# Reshaping a minibinder against a JmjC domain-containing protein

Our starting design was a 72-residue minibinder that lay along the N-terminal strand of its target, a JmjC domain-containing protein. The structures and binding effects here are model predictions, and experiments might disagree.

The target: MNYVSTLHESTIGGISHSGEVFPPEARKAFAANYPEVPHKLRHTLESHRLLTLDALAGLASALPSSSIEYNRGDLPIGVDGKPGSTGMTIEDTIRHIATSNSWAVLKNVEQVPAYRDLLLRLLGELKADVESRTGAMLRPQGFVFISSPNAVTPYHFDPEHNILLQLKGSKAMTQFPAGDPAFAPDEIHETYHSGGARELQWHDAMLPGGKEFPLEPGEALFVPVMAPHFVRNGADSSISLSITWRSDWSFAEADARGFNRLTRKLGISPKAPGRWPKQNRAKAYAYRALRKTGLVA

The starting binder: DVDPEALLEDVLRDNGLLDGWTWELDPDKPSWVDEYLDEDGTQRIVDYYINVILRNAEGRLRYFSVTITVFF

The predicted pose of the binder on its target:
């Protein structure tokens, strides 16, 4: 039996969490709308001790450097978002986010045991509703977004099921219909799932097809798999937590796009994968089988 | 078939954590199982996330988060 193991001792004892982070009305909304309908949820996480600026500065010190992305917000970010040093540590940037004209993303926070425990508890509240619809709940991940006022997250999509919890400050997300080529062409999906960028080309003519979701602290927003979106922060500094997962359904949709990439190379105009409750299994299975042969990448 | 409790006991023992200590699952921190394919899409991987409380004869407590990754 080949295995590896890691152990981390905690000086913080077992934390009893009798309160639900997603109240019953929030869980009911999730059950009615998951996995395809963007919707808002209430949550009780905004004052959690792990999610203060000081705690998040400490988290940044505990994460590997590859899990940290931060830049000055006053620089033109035209290429890959890697302008020079802010002149401050990541910890100082986070602690002074209200005035540092910066943004930071702490990626894959589940690498730190306390944050992993928080993430798994949050997802555990939703797991039954997820698994009854889209199969196994897989690949749990957490992301923390910390930004100075007025930041914009450009138009993009993500392959994960996602709930964004707003903790401090306000923002507005505008979402567009997932799977509609008017908002993300089929070839861009195919390129993305074969290693391409998730950033999408924006055209102002698309704006009427979007729906805006304002978020205040204590509110969360569900984002369907591959739904294009952009975000505008408000006039205050902002902290948000994204909790994400994959599912049997989400992987099958991605693999069906992989199959379509191959058939498009042969000159066929393939039909896009269906949205849930369509399962996309035939193309997904065919793609997985072709990958096993080594004839395709 | 994998017995995650047997693996957990082996991990705790190999780290010298069971000499004078018993273990139990932490009731406040759920265990989790994640199954996926590696980055190449060819090898099945299972992650067991397990939180335990160790107790000695004097009633002292130690808390551990254990990750066990199994390759199939």
């Amino acid at each position: 039996m080949n295995y590896v193991s890691t152990l981390h001792e905690s000086t913080i004892g077992g934390i009893s969490h009798s309160g639900e982070v997603f109240p019953p009305e929030a869980r009911k909304a999730f059950a009615a709308n998951y996995p395809e309908v963007p919707h808002k949820l209430r949550h009780t996480l905004e004052s959690h001790r792990l999610l203060t600026l000081d705690a998040l500065a400490g988290l940044a010190s505990a994460l590997p450097s590859s899990s940290i992305e931060y830049n000055r917000g006053d620089l033109p970010i035209g290429v890959d978002g890697k302008p020079g040093s802010t002149g401050m540590t990541i910890e100082d940037t986070i602690r002074h986010i209200a005035t540092s004209n910066s943004w930071a993303v702490l990626k894959n926070v589940e690498q730190v045991p306390a944050y992993r425990d928080l993430l798994l508890r949050l997802l555990g509240e939703l797991k039954a509703d997820v698994e009854s619809r889209t199969g196994a709940m897989l690949r749990p991940q957490g992301f923390v977004f910390i930004s100075s006022p007025n930041a914009v997250t450009p138009y993009h999509f993500d392959p994960e099921h996602n709930i964004l919890l707003q903790l401090k400050g306000s923002k507005a997300m505008t979402q567009f219909p997932a799977g509609d080529p008017a908002f993300a062409p089929d070839e861009i999906h195919e390129t993305y799932h074969s290693g391409g960028a998730r950033e999408l080309q924006w055209h102002d003519a698309m704006l009427p097809g979007g729906k805006e979701f304002p978020l205040e602290p204590g509110e969360a927003l569900f984002v369907p798999v591959m739904a294009p979106h952009f975000v505008r922060n408000g006039a205050d500094s902002s902290i948000s937590l994204s909790i994400t997962w994959r599912s049997d359904w989400s992987f099958a949709e991605a693999d069906a796009r992989g199959f379509n990439r191959l058939t498009r190379k042969l000159g066929i105009s393939p039909k896009a994968p269906g949205r849930w409750p369509k399962q996309n299994r035939a193309k997904a299975y065919a793609y997985r089988a072709l990958r096993k042969t080594g004839l395709v990448a | 078939d994998v017995d995650p409790e047997a693996l957990l006991e082996d991990v705790l023992r190999d780290n010298g954590l069971l000499d004078g200590w018993t273990w139990e699952l932490d009731p406040d921190k759920p265990s989790w199982v994640d199954e996926y394919l590696d980055e190449d899409g060819t090898q099945r991987i299972v992650d067991y996330y397990i939180n335990v409380i160790l107790r000695n004869a004097e009633g002292r407590l130690r808390y551990f988060s254990v990750t066990i990754t199994v390759f199939f």

The binder's fourth strand paired with the target, backbone to backbone, through binder residues 63, 65, 67, 69 and 71. Its first helix covered target Y3, S5 and L7. On the other side, binder W32 rested against target L120, L123, K127 and M137, while binder D34 met the loop around target R139.

A script chose replacements in the binder, and each design was compared with the best so far, which I'll call the incumbent.

## P30->D

We began in a binder loop, where P30 had no steady contact with the target. A note on P30->D: predicted binding stayed about where it was. The aspartate found no lasting partner either, which probably explains the indifference. The starting design remained the incumbent.

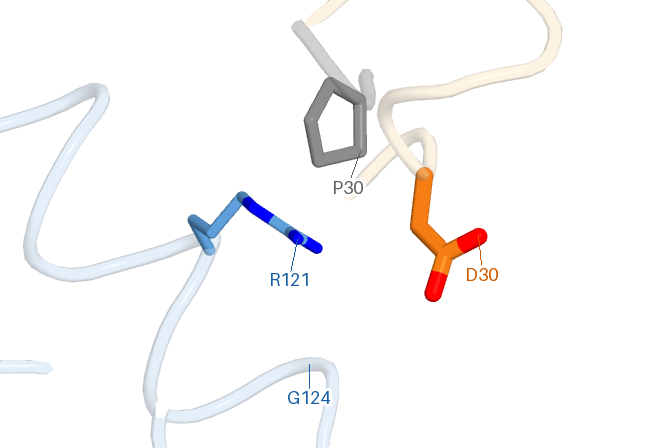
P30->D near target R121 and G124, with the old side chain gray, the new one orange and target residues blue. In every panel, a dashed line is a polar contact in that particular model; a bond that most other predictions lack is treated as absent in the text.

## D10->E

Binder D10, in the first helix, only grazed target Y3. The D10->E variant was predicted to bind the target better. Glutamate packed against Y3 and hydrogen-bonded to it, so its extra methylene plausibly supplied the missing reach. This design became the incumbent.

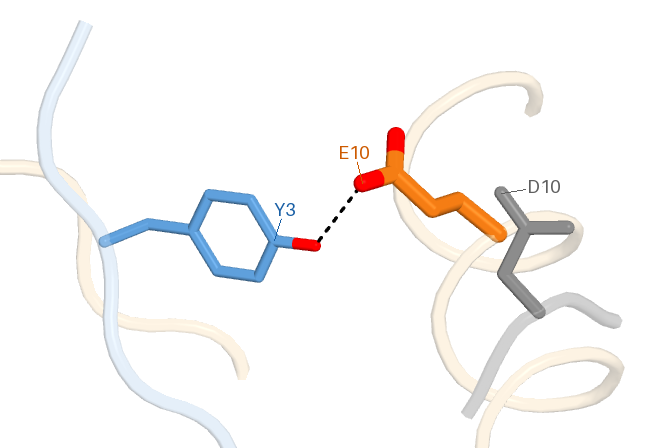
D10->E beside target Y3.

## Y36->R and T67->D

Binder Y36, in the second strand, lay against target R139. Binder T67 paired with the backbone of target T6 and hydrogen-bonded to target R116. The double mutant was expected to bind less avidly than the incumbent.

D67 kept the pairing and formed a salt bridge with R116, but R36 hardly reached R139. Two arginines may have repelled each other, and aspartate generally suits a strand less well than threonine. We couldn't separate those effects, and neither replacement was kept.

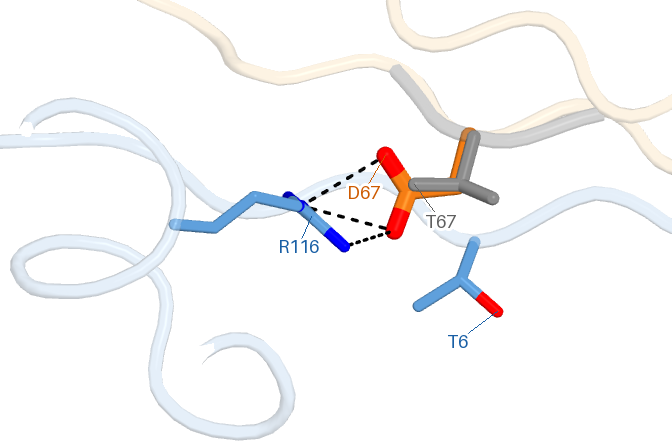
T67->D with target T6 and R116.

## W32->F

Binder W32, in the second strand, touched target L120, L123, G124, K127, M137 and P140. In our computational screen, W32->F was predicted to weaken binding sharply.

Phenylalanine retained only L120, L123 and M137. Nearby, binder P30 settled against target G124, and binder D28 lost a backbone hydrogen bond to target R121. The smaller ring apparently covered this largely hydrophobic patch less well, so tryptophan stayed.

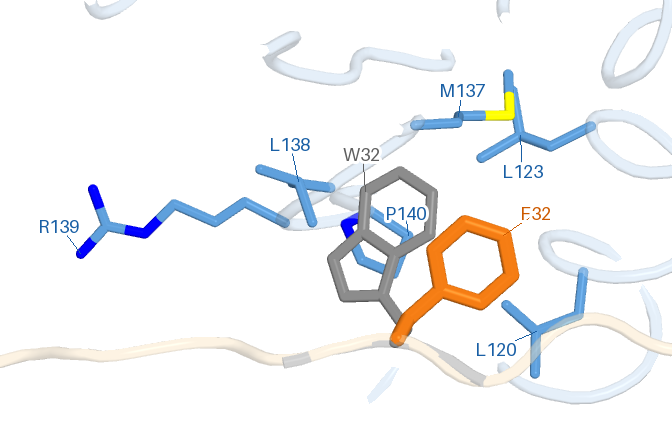
W32->F near target L120, L123, M137 and P140, with the old binder laid onto the new pose.

## Y63->H

Binder Y63, in the fourth strand, made a backbone hydrogen bond with target S10. Under Y63->H, predicted affinity went up. Histidine kept that bond and packed against target G13. The compact ring may have fitted this loop more comfortably, although tyrosine had also touched G13 in the starting model, so the explanation is tentative. H63 joined E10 in the new incumbent.

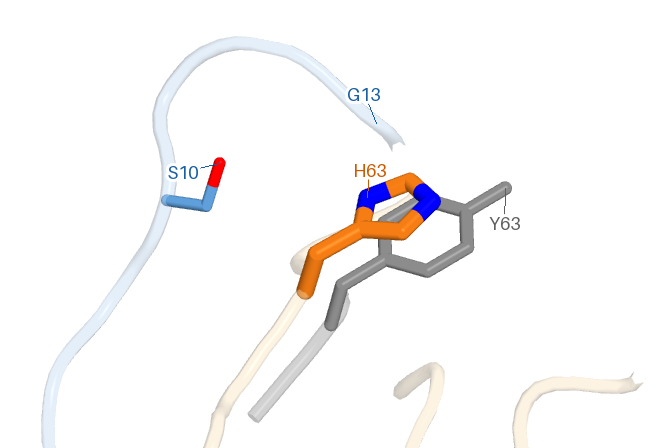
Y63->H with target S10 and G13.

## W32->F alongside H63

In this incumbent, binder W32 contacted target L120, L123, G124, K127 and M137. A note on W32->F in this setting: computed binding fell steeply.

The phenyl ring held all of those except G124, and binder K29 came away from target D117. That modest change hardly accounts for the size of the drop, but perhaps touching the same residues with a smaller ring buried less surface. The incumbent stood.

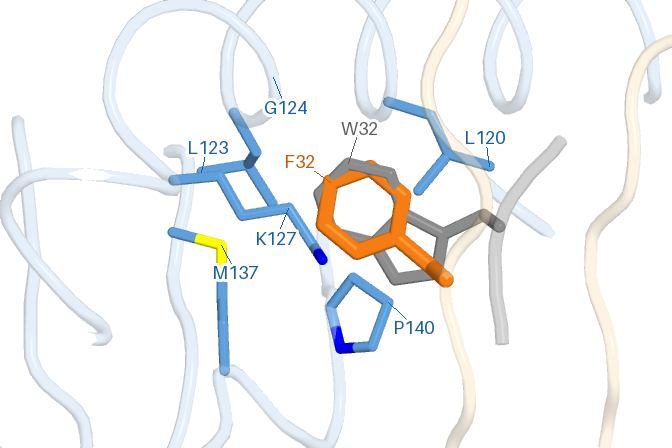
W32->F among target L120, L123, G124, K127, M137 and P140.

## W32->L

Next, leucine took the place of the same tryptophan, on its patch around target L120, L123 and M137. The W32->L variant was predicted to bind much worse.

Leucine touched target L120, K127, M137 and P140 but missed L123 and G124. New contacts elsewhere, including hydrogen bonds from binder S31 to target K127 and binder S65 to target D117, did not make up the difference. I'd infer that hydrophobicity alone fell short and that the breadth of the indole mattered. We kept W32.

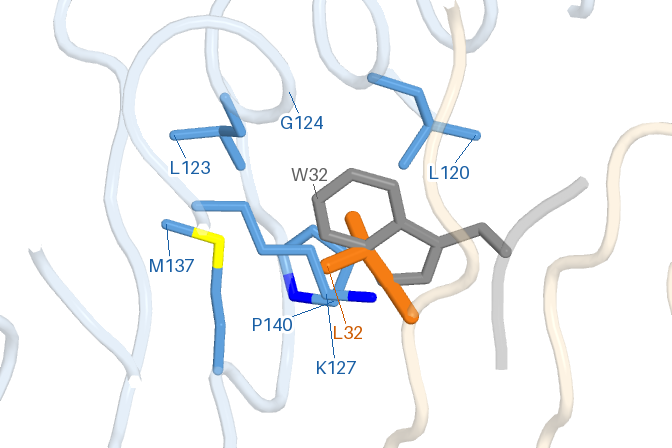
W32->L among target L120, L123, G124, K127, M137 and P140.

## D34->F

Binder D34, also in the second strand, hydrogen-bonded to the backbone of target R139 and formed a salt bridge with its side chain. The D34->F mutant was expected to bind far less avidly than the incumbent.

Phenylalanine lay against target R116, L120 and P140 instead, and binder Y36 lost R139 as well. The likely lesson was that nonpolar packing couldn't replace a carboxylate that satisfied both a backbone donor and a positive charge. D34 stayed.

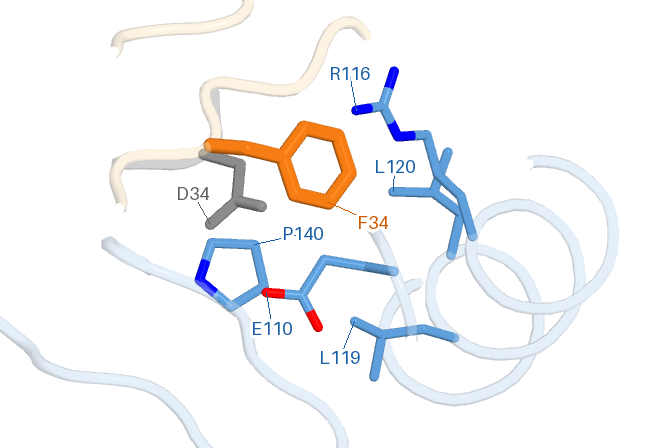
D34->F near target R116, L120 and P140, with the old binder laid onto the new pose.

## K29->F and H63->F

Binder K29 leaned from its loop onto target D117, while binder H63 paired with target S10 and touched target G13. In the screen, K29->F with H63->F was predicted to weaken binding greatly.

F29 merely brushed target I15, and F63 kept the pairing while contacting target G13 and G14. Meanwhile, binder W32 lost target L123, K127 and M137. Unseating the tryptophan may have been the real cost, though we couldn't assign it to either replacement. Both were dropped.

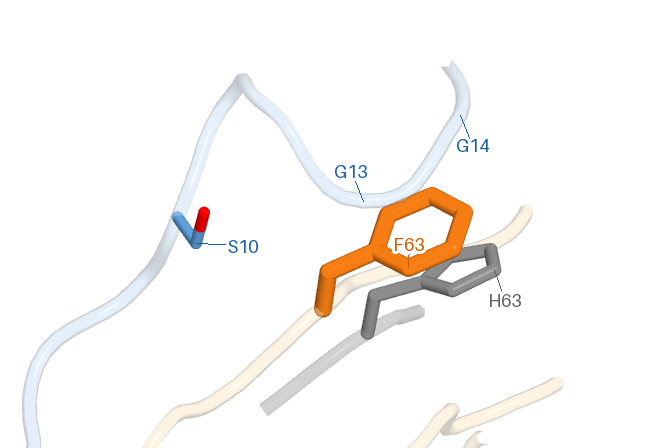
H63->F with target S10, G13 and G14.

## E35->L and F64->Y

Binder E35, in the second strand, scarcely touched target L138, and binder F64, in the fourth, packed against target L7 and E9. Under E35->L and F64->Y, predicted affinity dropped a long way. The model could not place the binder reliably, which left no contacts to interpret. The incumbent was unchanged.

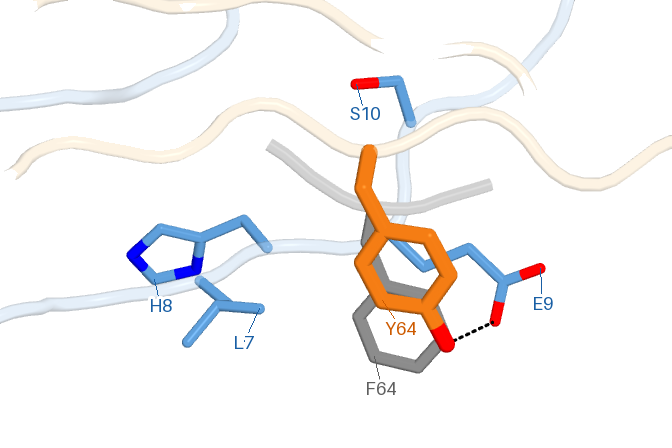
F64->Y near target L7, H8, E9 and S10.

## E35->L and D47->T

Binder E35 sat at the fringe of target L138, and binder D47, in the third strand, at the fringe of target R139. A note on E35->L with D47->T: predicted binding went down heavily.

Again, no trustworthy pose emerged. E35->L was common to both designs, which made it a suspect, but it was never tested alone. Neither replacement went forward.

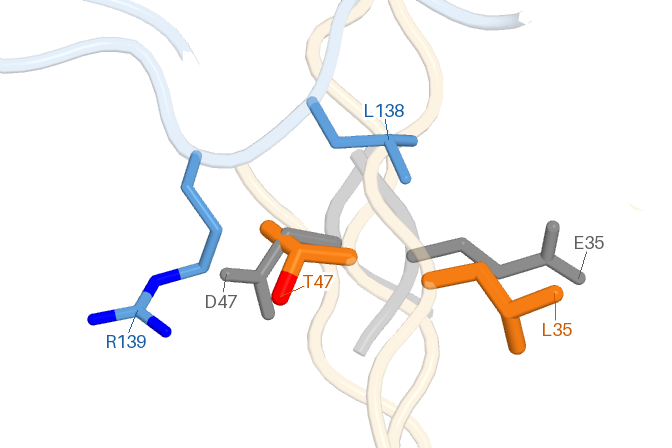
E35->L and D47->T near target L138 and R139.

## S65->T

Binder S65, in the pairing strand, hydrogen-bonded through its backbone to target H8. The S65->T variant bound far worse in the prediction. The pairing survived, and binder L7 even gained a contact with target M1. The added methyl might have crowded the site, but the contacts didn't explain the result. Serine stayed.

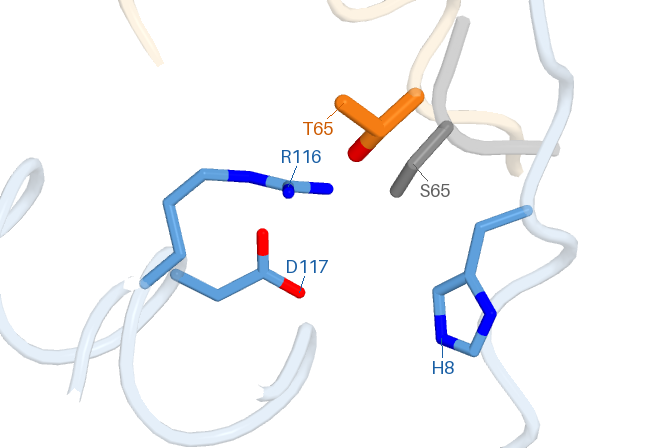
S65->T with target H8, R116 and D117.

## E10->D and N51->F

Binder E10 packed against target Y3 and hydrogen-bonded to it, whereas binder N51, in the third strand, had no steady target contact. The mutant carrying E10->D and N51->F was expected to bind more avidly than the incumbent.

D10 once more only grazed Y3, while F51 packed against target L120. Binder S65 gained a hydrogen bond to target D117, although binder K29 and H63 lost their packing. Extra hydrophobic cover on L120 is an attractive explanation, especially as glutamate had earlier been preferred at position 10, but F51 was never tested alone. Both replacements entered the new incumbent.

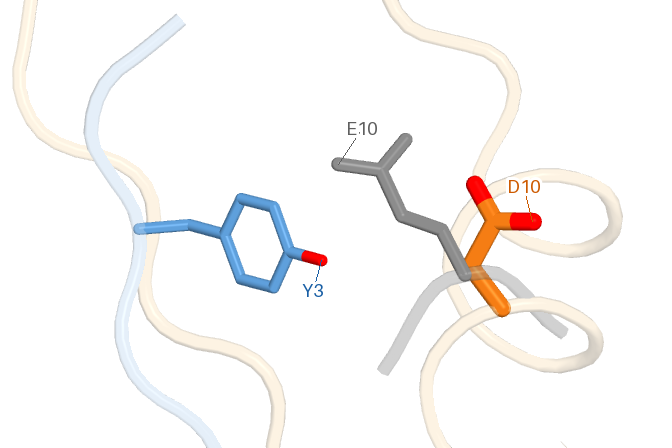
E10->D beside target Y3.

## W32->D

Binder W32 now rested on target L120, L123, K127, M137 and P140. In the screen, W32->D was predicted to weaken binding severely.

Aspartate made no lasting contact, and the binder shifted. Its Y49 and F51 left target L120, and its D34 lost the backbone bond to target R139. A small, charged group presumably couldn't hold this greasy patch, and the neighboring contacts went with it. W32 remained.

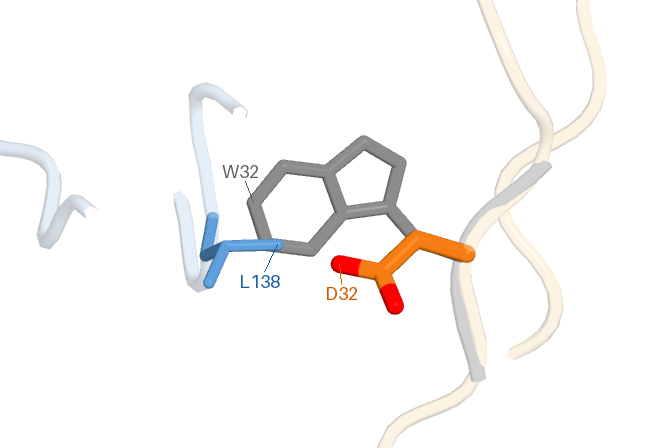
W32->D near target L138, with the old binder laid onto the new pose.

## L7->I and V33->I

Binder L7, in the first helix, packed against target Y3, and binder V33, in the second strand, brushed target L138. Under L7->I and V33->I, predicted affinity held roughly steady.

Each isoleucine did much as its predecessor had, while binder L17 took over from binder V11 against target L7. These conservative swaps seemed to preserve the packing without improving it, and the incumbent stood.

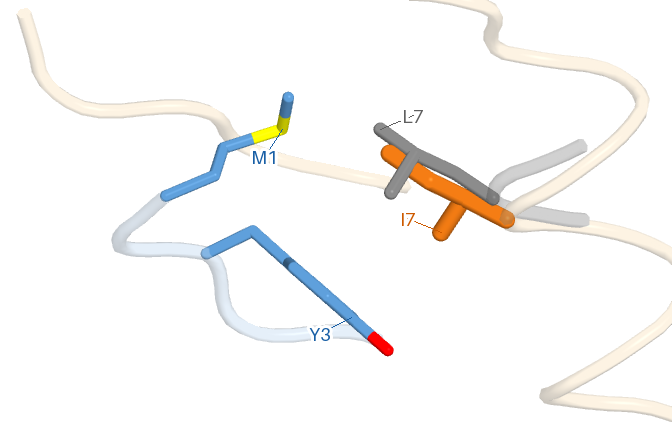
L7->I with target M1 and Y3.

## What this target wants

The best design came from E10->D and N51->F, and it was predicted to bind far better than the start, with a confidently modelled interface. Because position 10 had reverted, it differed from the starting binder only by N51->F and Y63->H.

The final binder: DVDPEALLEDVLRDNGLLDGWTWELDPDKPSWVDEYLDEDGTQRIVDYYIFVILRNAEGRLRHFSVTITVFF

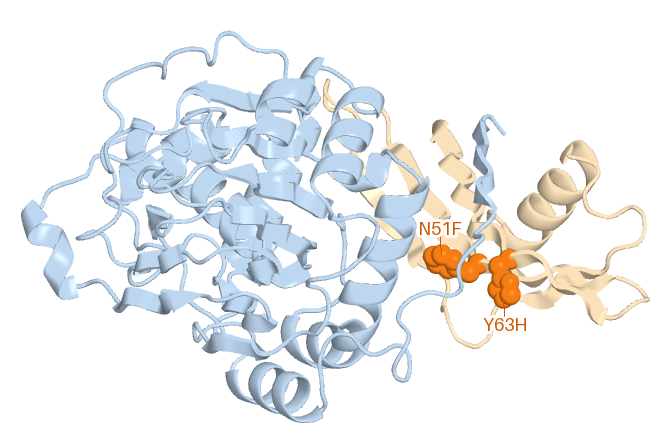
The final complex, with the target pale blue, the binder pale orange and the side chains that differ from the start as orange spheres.

So the predictions favored a binder whose fourth strand paired with the target from N2 to S10, with hydrophobic side chains covering target M1, Y3 and L7. Along that binder strand, they preferred histidine to tyrosine at 63 and serine to threonine at 65. At binder position 10, glutamate's reach to Y3 helped when tested alone, although the best design did without it.

Beside the strand, they favored tryptophan at binder position 32 for the patch around target L120, L123 and M137, and aspartate at 34 for target R139. The aromatic binder residues Y49 and F51 added cover on L120, though their separate contributions were untested.

The predictions argued against shrinking or charging W32 and against trading D34 for a hydrophobic ring. They also suggested caution with peripheral positions such as binder E35, since both designs that altered it lost a reliable pose.